Scientist: The surface this binder covers is a proline-rich, largely nonpolar stretch, mostly loops, on a CpsD/CapB family tyrosine-protein kinase from an Actinomycetota bacterium.

Target: MTSLAVFSPEDYTLATIAALTLASTRSTALVVDLDSRQQRWCGGRSLRHLVDEGPTGVDLRPVRSGVALLGNGGVEPYEARDILDALIGRWENVVLLLPGDLDVPVPSVPIRPHADPTLLTPFIRPAVYVRTGWSGPPVTPGPLVRRPSTSAVQRLMAGGLPAPGRWVRDWSAVWDIPWQ

Starting minibinder, 66 residues: SKEERLAYYYFSVLILKIQKKEKLSIDNADKYYKKYKKLIKKKGLNYEISLEEFIKILEIYINFYN

Folding the sequences together gives this model.
Amino acid sequence: MTSLAVFSPEDYTLATIAALTLASTRSTALVVDLDSRQQRWCGGRSLRHLVDEGPTGVDLRPVRSGVALLGNGGVEPYEARDILDALIGRWENVVLLLPGDLDVPVPSVPIRPHADPTLLTPFIRPAVYVRTGWSGPPVTPGPLVRRPSTSAVQRLMAGGLPAPGRWVRDWSAVWDIPWQ
Amino acid sequence: SKEERLAYYYFSVLILKIQKKEKLSIDNADKYYKKYKKLIKKKGLNYEISLEEFIKILEIYINFYN
């Protein structure tokens, strides 16, 4: 059982791509949206439902393999602490999608563009760097992953999952890094 | 500032070059710092990371790569 959080100091879209792609490299994973302002993935049960009504057996134990998405529904992270602990303790893999560098009960993975360092905020933590065509080294330690195509980004932002491919495989090794 | 950001970037350039050739060691921090100061001077920057901050960041690289 392994769980991670992801966030981006520069670009929430990169964090969303990272969360969905990381989850897709595992046979069974849950992606939880911890941004209380977001309306995505709320077509079924959301984190609001789990907090207000309590989790069901299906919420706590997947009945099939694949990636499940849990929308926020207007819940702040501090309201969901017990629910998050339960999900992390029961799901094989959980990815927490954070709106920023929040304190959560799992290691967090910063996601950053591999870009001109004069355009980036100072940041010393190891990170995953997404290629943009910049040729210099990353500004902190961390793996360098290929960028998705424009159509892949559109699919992911619409709530889809990435098709298998070389760029997706770059993300599978991220699970094996000892993040803090 | 742009000079501060570049100073941290040239730290990364230097340390990653060294890491490709040898295992990073905190015992070599003074040697690495001398090379860093030469690189900063060569690039014409007026800002440089202090030795104390250099060692702090070097430990992050060591922990990640070793």
């Amino acid at each position: 059982m392994t769980s991670l959080a992801v966030f981006s100091p520069e670009d929430y879209t990169l964090a969303t791509i990272a969360a969905l792609t990381l989850a897709s490299t595992r046979s069974t994973a849950l992606v939880v949206d911890l941004d209380s302002r977001q309306q995505r993935w709320c077509g079924g049960r959301s984190l609001r439902h789990l907090v207000d009504e309590g989790p069901t057996g299906v919420d706590l134990r997947p009945v099939r393999s694949g990636v499940a998405l849990l929308g926020n529904g207007g819940v702040e992270p501090y309201e969901a602490r017990d629910i998050l602990d339960a999900l992390i303790g029961r799901w094989e893999n959980v990815v927490l999608l954070l709106p920023g560098d929040l304190d959560v009960p799992v290691p967090s993975v910063p996601i950053r563009p591999h870009a001109d360092p004069t355009l980036l905020t100072p940041f010393i933590r190891p990170a995953v760097y997404v290629r943009t065509g910049w040729s210099g080294p990353p500004v902190t330690p961390g793996p360098l992953v290929r960028r998705p195509s424009t159509s892949a980004v559109q699919r992911l932002m619409a709530g889809g999952l990435p098709a298998p491919g070389r760029w997706v495989r770059d993300w599978s090794a991220v699970w094996d890094i000892p993040w803090q | 500032s742009k000079e501060e950001r570049l100073a941290y970037y040239y730290f990364s350039v230097l340390i990653l070059k060294i890491q490709k050739k040898e295992k990073l060691s905190i015992d070599n921090a003074d040697k690495y710092y001398k090379k860093y100061k030469k690189l900063i001077k060569k690039k014409g920057l007026n800002y440089e990371i202090s030795l104390e901050e250099f060692i702090k960041i070097l430990e992050i690289y060591i922990n990640f790569y070793n």

Colleague: The binder's first helix lies along target Pro117, Thr118 and Pro137 to Val139, while its third covers Ile124, Pro126 and Pro141. Every structure and change in binding here is computed, not measured.

Scientist: Suppose I order S12Y, K17D and S50P together. Better or worse than the start?

Colleague: Worse; predicted binding drops. Binder Ser12 hydrogen-bonds to the backbone of target Pro138 and touches Val139, whereas Lys17 and Ser50 make no lasting contact. The variant has no reliable placement. Tyrosine may crowd the site, but three swaps share the blame.

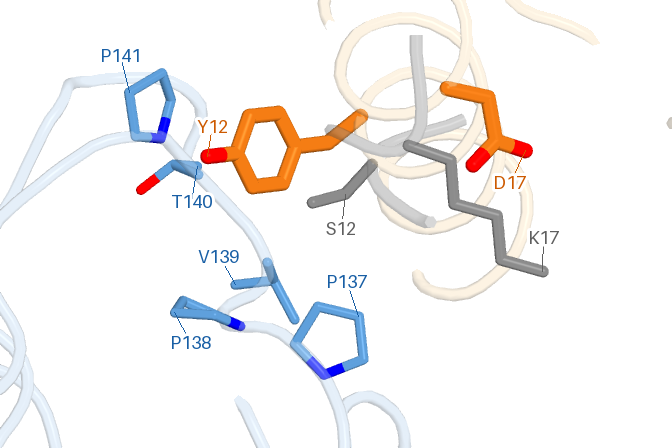
S12Y and K17D near target Pro137 to Pro141, with old side chains gray, new ones orange and target residues blue. In every panel, a dashed line is a polar contact in that particular model; the discussion ignores those that don't recur across predictions.

Scientist: What impact does S12G have?

Colleague: Predicted binding strength decreases, and the pose becomes uncertain. Glycine cannot make serine's side-chain hydrogen bond, offers Val139 little surface and may loosen the first helix.

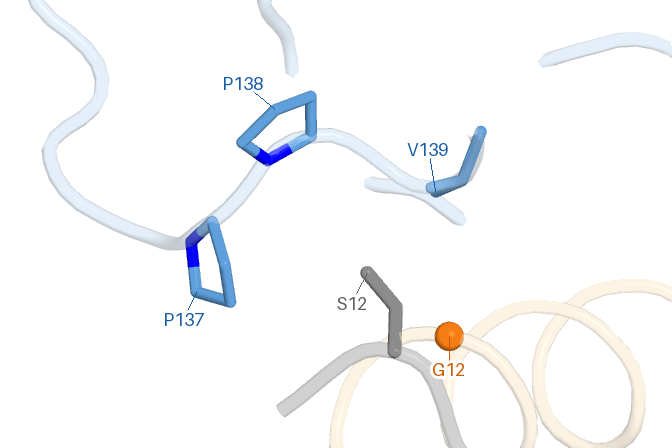
S12G beside target Pro137, Pro138 and Val139.

Scientist: R5D would impair recognition. True?

Colleague: True, as predicted. Binder Arg5 hydrogen-bonds to the backbone of target Thr118 and Leu120. Aspartate leaves no trustworthy pose, perhaps because a short, charged side chain suits neither backbone carbonyls nor the neighbouring prolines.

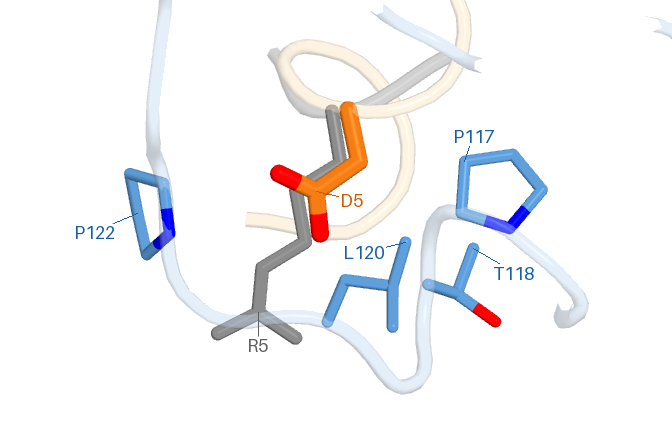
R5D near target Pro117, Thr118, Leu120 and Pro122.

Scientist: Is R5A with Y9F harmful or helpful?

Colleague: Harmful, the prediction suggests. Alanine removes Arg5's bonding group, and phenylalanine removes the hydroxyl of binder Tyr9, which rests against target Pro117, Trp134 and Pro137. With the pose unresolved, I can't separate their effects.

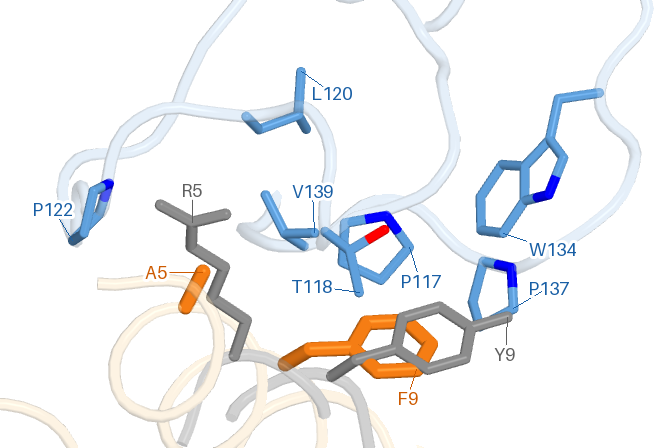
R5A and Y9F near target Pro117, Thr118, Trp134 and Pro137.

Scientist: Will the target be bound less tightly after K2Q and Y65N?

Colleague: Yes, less tightly, by prediction. Binder Lys2 touches target Thr118, and Tyr65 lies against Pro141. No dependable pose emerges; losing a ring against proline may contribute.

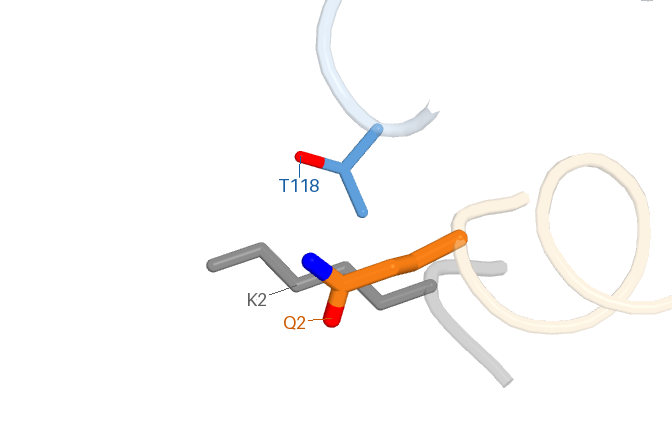
K2Q beside target Thr118.

Scientist: Would ordering R5V get me a better or worse binder?

Colleague: Far better; predicted binding improves greatly, making it the current lead. Arginine's hydrogen bonds go, but valine nestles against target Pro117, Leu120, Thr121 and Pro122. Binder Glu4 and Tyr8 now reach Pro122, and Leu6 reaches Pro117, though contacts with Val139 and Thr140 slip. A compact, branched hydrocarbon seems to fill this spot and seat the helix.

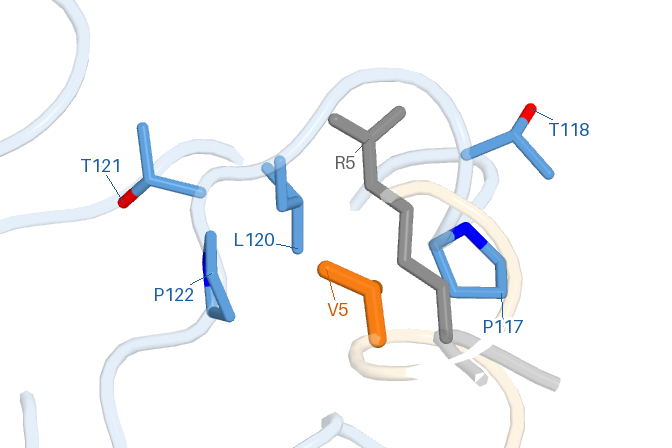
R5V among target Pro117, Leu120, Thr121 and Pro122.

Scientist: On that lead, how do E4K and S12A affect binding?

Colleague: Predicted strength increases, and both swaps carry forward. Binder Lys4 touches target Pro122 as glutamate did. Ala12 gives up the hydrogen bond and only grazes Pro137 to Val139, while binder Leu16 gains contact with Pro137. Alanine favors helices, unlike glycine, which might help, but neither swap is isolated.

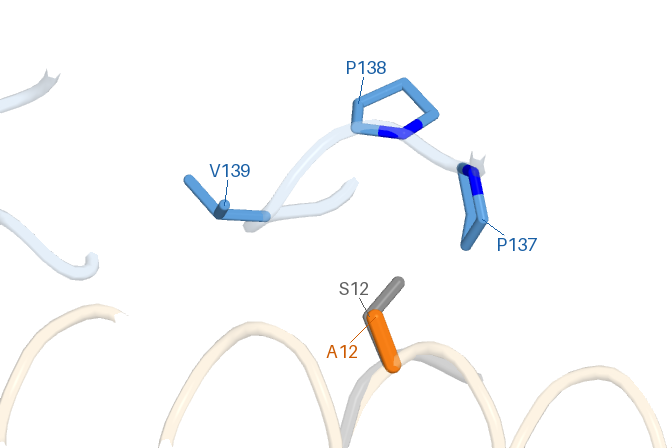
S12A beside target Pro137, Pro138 and Val139.

Scientist: Would it be true to say Y9A with Y61W impairs recognition?

Colleague: True; recognition is expected to suffer. Binder Tyr9 spans target Pro117, Trp134, Pro137 and Val139, but alanine keeps only Pro117. Trp61 retains Tyr61's contacts with Thr140 and Pro141 while losing its hydrogen bond to the Val139 backbone. Either loss could matter.

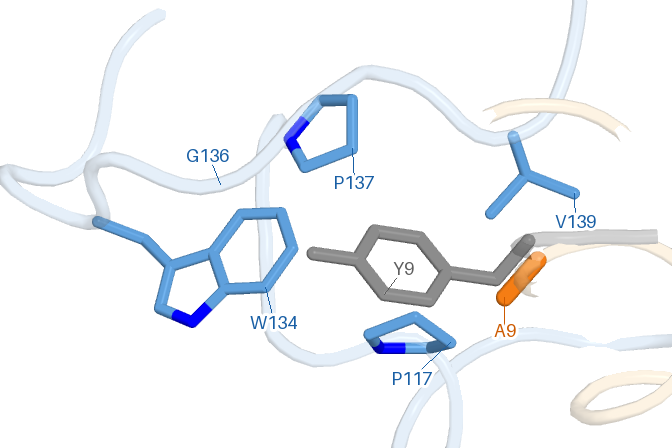
Y9A near target Pro117, Trp134, Pro137 and Val139.

Scientist: Do L16S, N46K and Y61W together harm or help?

Colleague: They help, in the prediction, and all three join the current lead. Binder Ser16 merely brushes target Pro137, where leucine made contact, and position 46 stays off the interface. Trp61 again covers Thr140 and Pro141 without the hydrogen bond. These contacts don't explain the gain, but they make Y9A the likelier culprit last round.

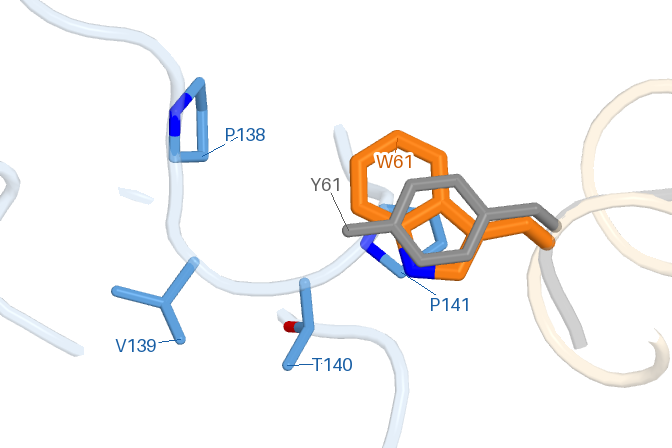
Y61W beside target Val139, Thr140 and Pro141.

Scientist: Does F64R make binding less tight?

Colleague: Yes, far less tight, as modelled. Binder Phe64 sits among target Pro126, Pro141, Gly142 and Ile177. With arginine, no credible pose remains. Presumably this nonpolar hollow suits a flat ring much more than a flexible, charged chain.

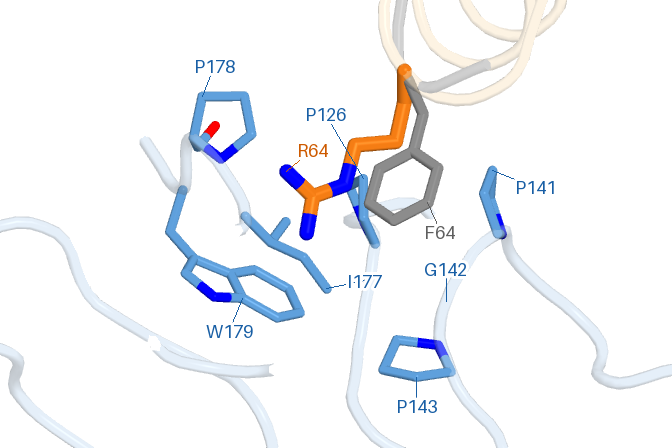
F64R, laid onto the earlier design's pose, near target Pro126, Pro141, Gly142 and Ile177.

Scientist: If I order V5Y, A12Y and Y65L combined, is that better or worse than the current lead?

Colleague: Far worse; predicted binding drops sharply, and the placement is uncertain. Binder Val5 fits against target Pro117, Leu120 and Pro122, and Ala12 now against Val139, so tyrosines may overfill both sites. Leucine also replaces the ring against Pro141.

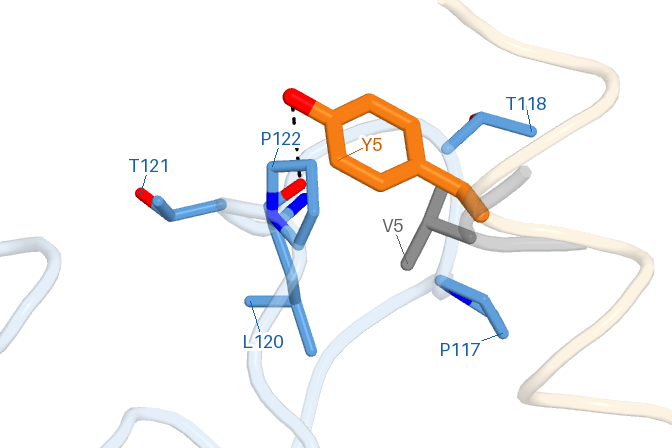
V5Y near target Pro117, Leu120 and Pro122.

Scientist: What is the effect of Y8K, K56E and I57L?

Colleague: Computed binding strength decreases greatly. Binder Tyr8 covers target Pro122 and Ile124, while lysine holds neither. Position 56 loses its faint touch on Ile124, and Leu57 only skims that residue, where isoleucine sat against it. Binder Lys4 and Val5 also leave Pro122, suggesting that the first helix shifts.

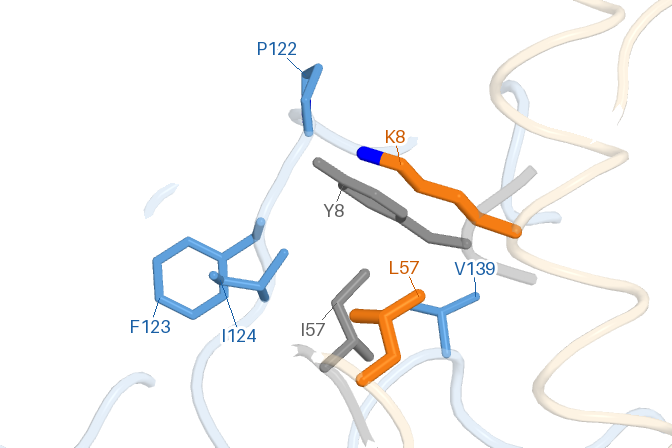
Y8K and I57L near target Pro122, Phe123 and Ile124.

Scientist: L6F, Y8T and F64N would impair recognition. True?

Colleague: True, severely, according to the prediction. Binder Leu6, against target Pro117 and Thr118, grows bulkier, while the rings at 8 and 64 give way to small polar groups. The pose is unresolved. Lost nonpolar cover is a plausible cause, though no single swap can be blamed.

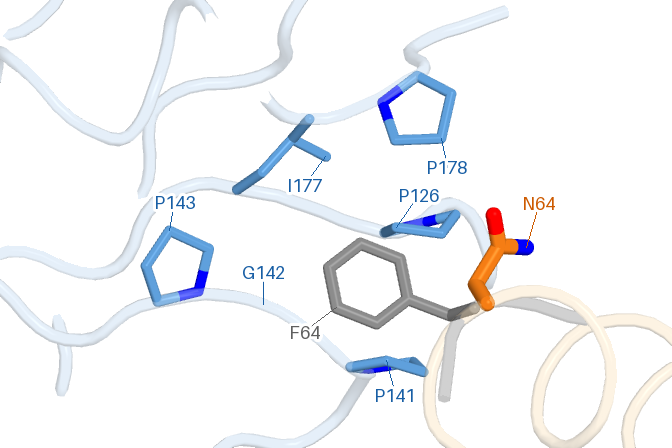
F64N, laid onto the earlier design's pose, near target Pro126, Pro141 and Ile177.

Scientist: Is F64Y harmful or helpful?

Colleague: Neither, apparently; predicted binding is about the same, so Phe64 stays. Tyrosine keeps target Pro126, Pro141 and Gly142, losing only Ile177. Set beside arginine and asparagine, this suggests the ring is what counts.

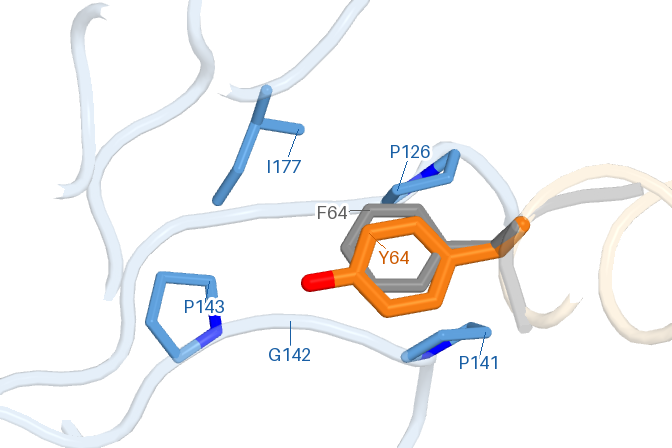
F64Y among target Pro126, Pro141, Gly142 and Ile177.

Scientist: Will the target be held less tightly with Y9V, W61R and Y65F?

Colleague: Yes, far less tightly, the prediction says, with no settled pose. Binder position 9 loses its ring over target Pro117, Pro137 and Val139, and 61 loses its ring over Thr140 and Pro141. Position 65 loses only a hydroxyl, so I suspect the other two, without proof.

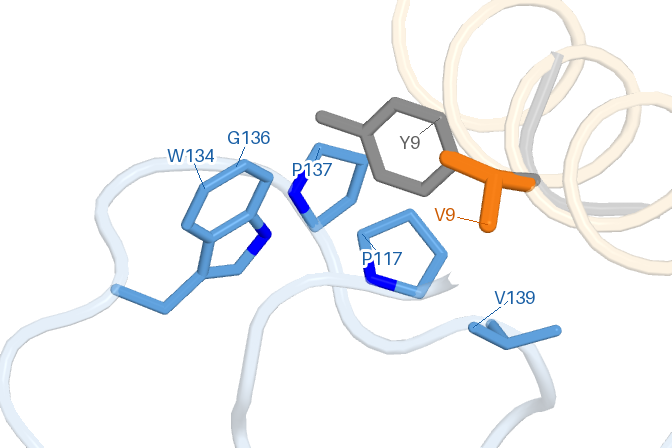
Y9V, laid onto the earlier design's pose, near target Pro117, Pro137 and Val139.

Scientist: Should I expect better or worse binding if I order I57D?

Colleague: Far worse; modelled binding falls steeply. Binder Ile57 leans on target Ile124, and aspartate loses that contact. Binder Lys4 and Val5 let go of Pro122, as in the round containing I57L, and Val5 leaves Leu120. This hydrophobic pairing may steady the wider interface.

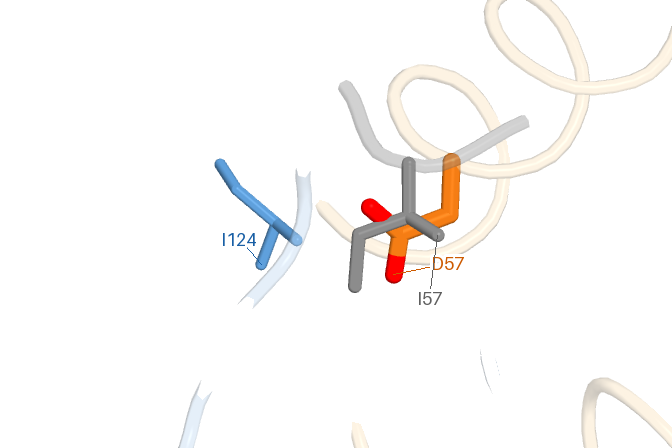
I57D beside target Ile124.

Scientist: Which design comes out best overall?

Colleague: The one carrying E4K, R5V, S12A, L16S, N46K and Y61W. It is predicted to bind far better than the start, with a confidently modelled interface.

Its sequence: SKEKVLAYYYFAVLISKIQKKEKLSIDNADKYYKKYKKLIKKKGLKYEISLEEFIKILEIWINFYN

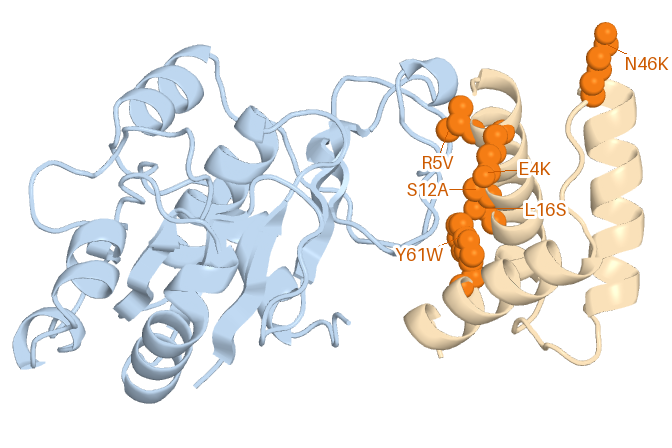
The final complex, with the target pale blue, the binder pale orange and side chains that differ from the start as orange spheres.

Scientist: So what does this target want from a binder?

Colleague: The predictions favor close nonpolar fit over keeping hydrogen bonds. The clearest preferences are valine at binder position 5 against target Pro117, Leu120 and Pro122, isoleucine at 57 against Ile124, and phenylalanine or tyrosine at 64 between Pro126 and Pro141. Combined swaps suggest, less firmly, keeping aromatic rings at 8, 9, 61 and 65 along the prolines, and a small residue such as alanine at 12. The predictions disfavor charge at 5, 57 or 64, glycine at 12, and probably bulky rings at 5 or 12.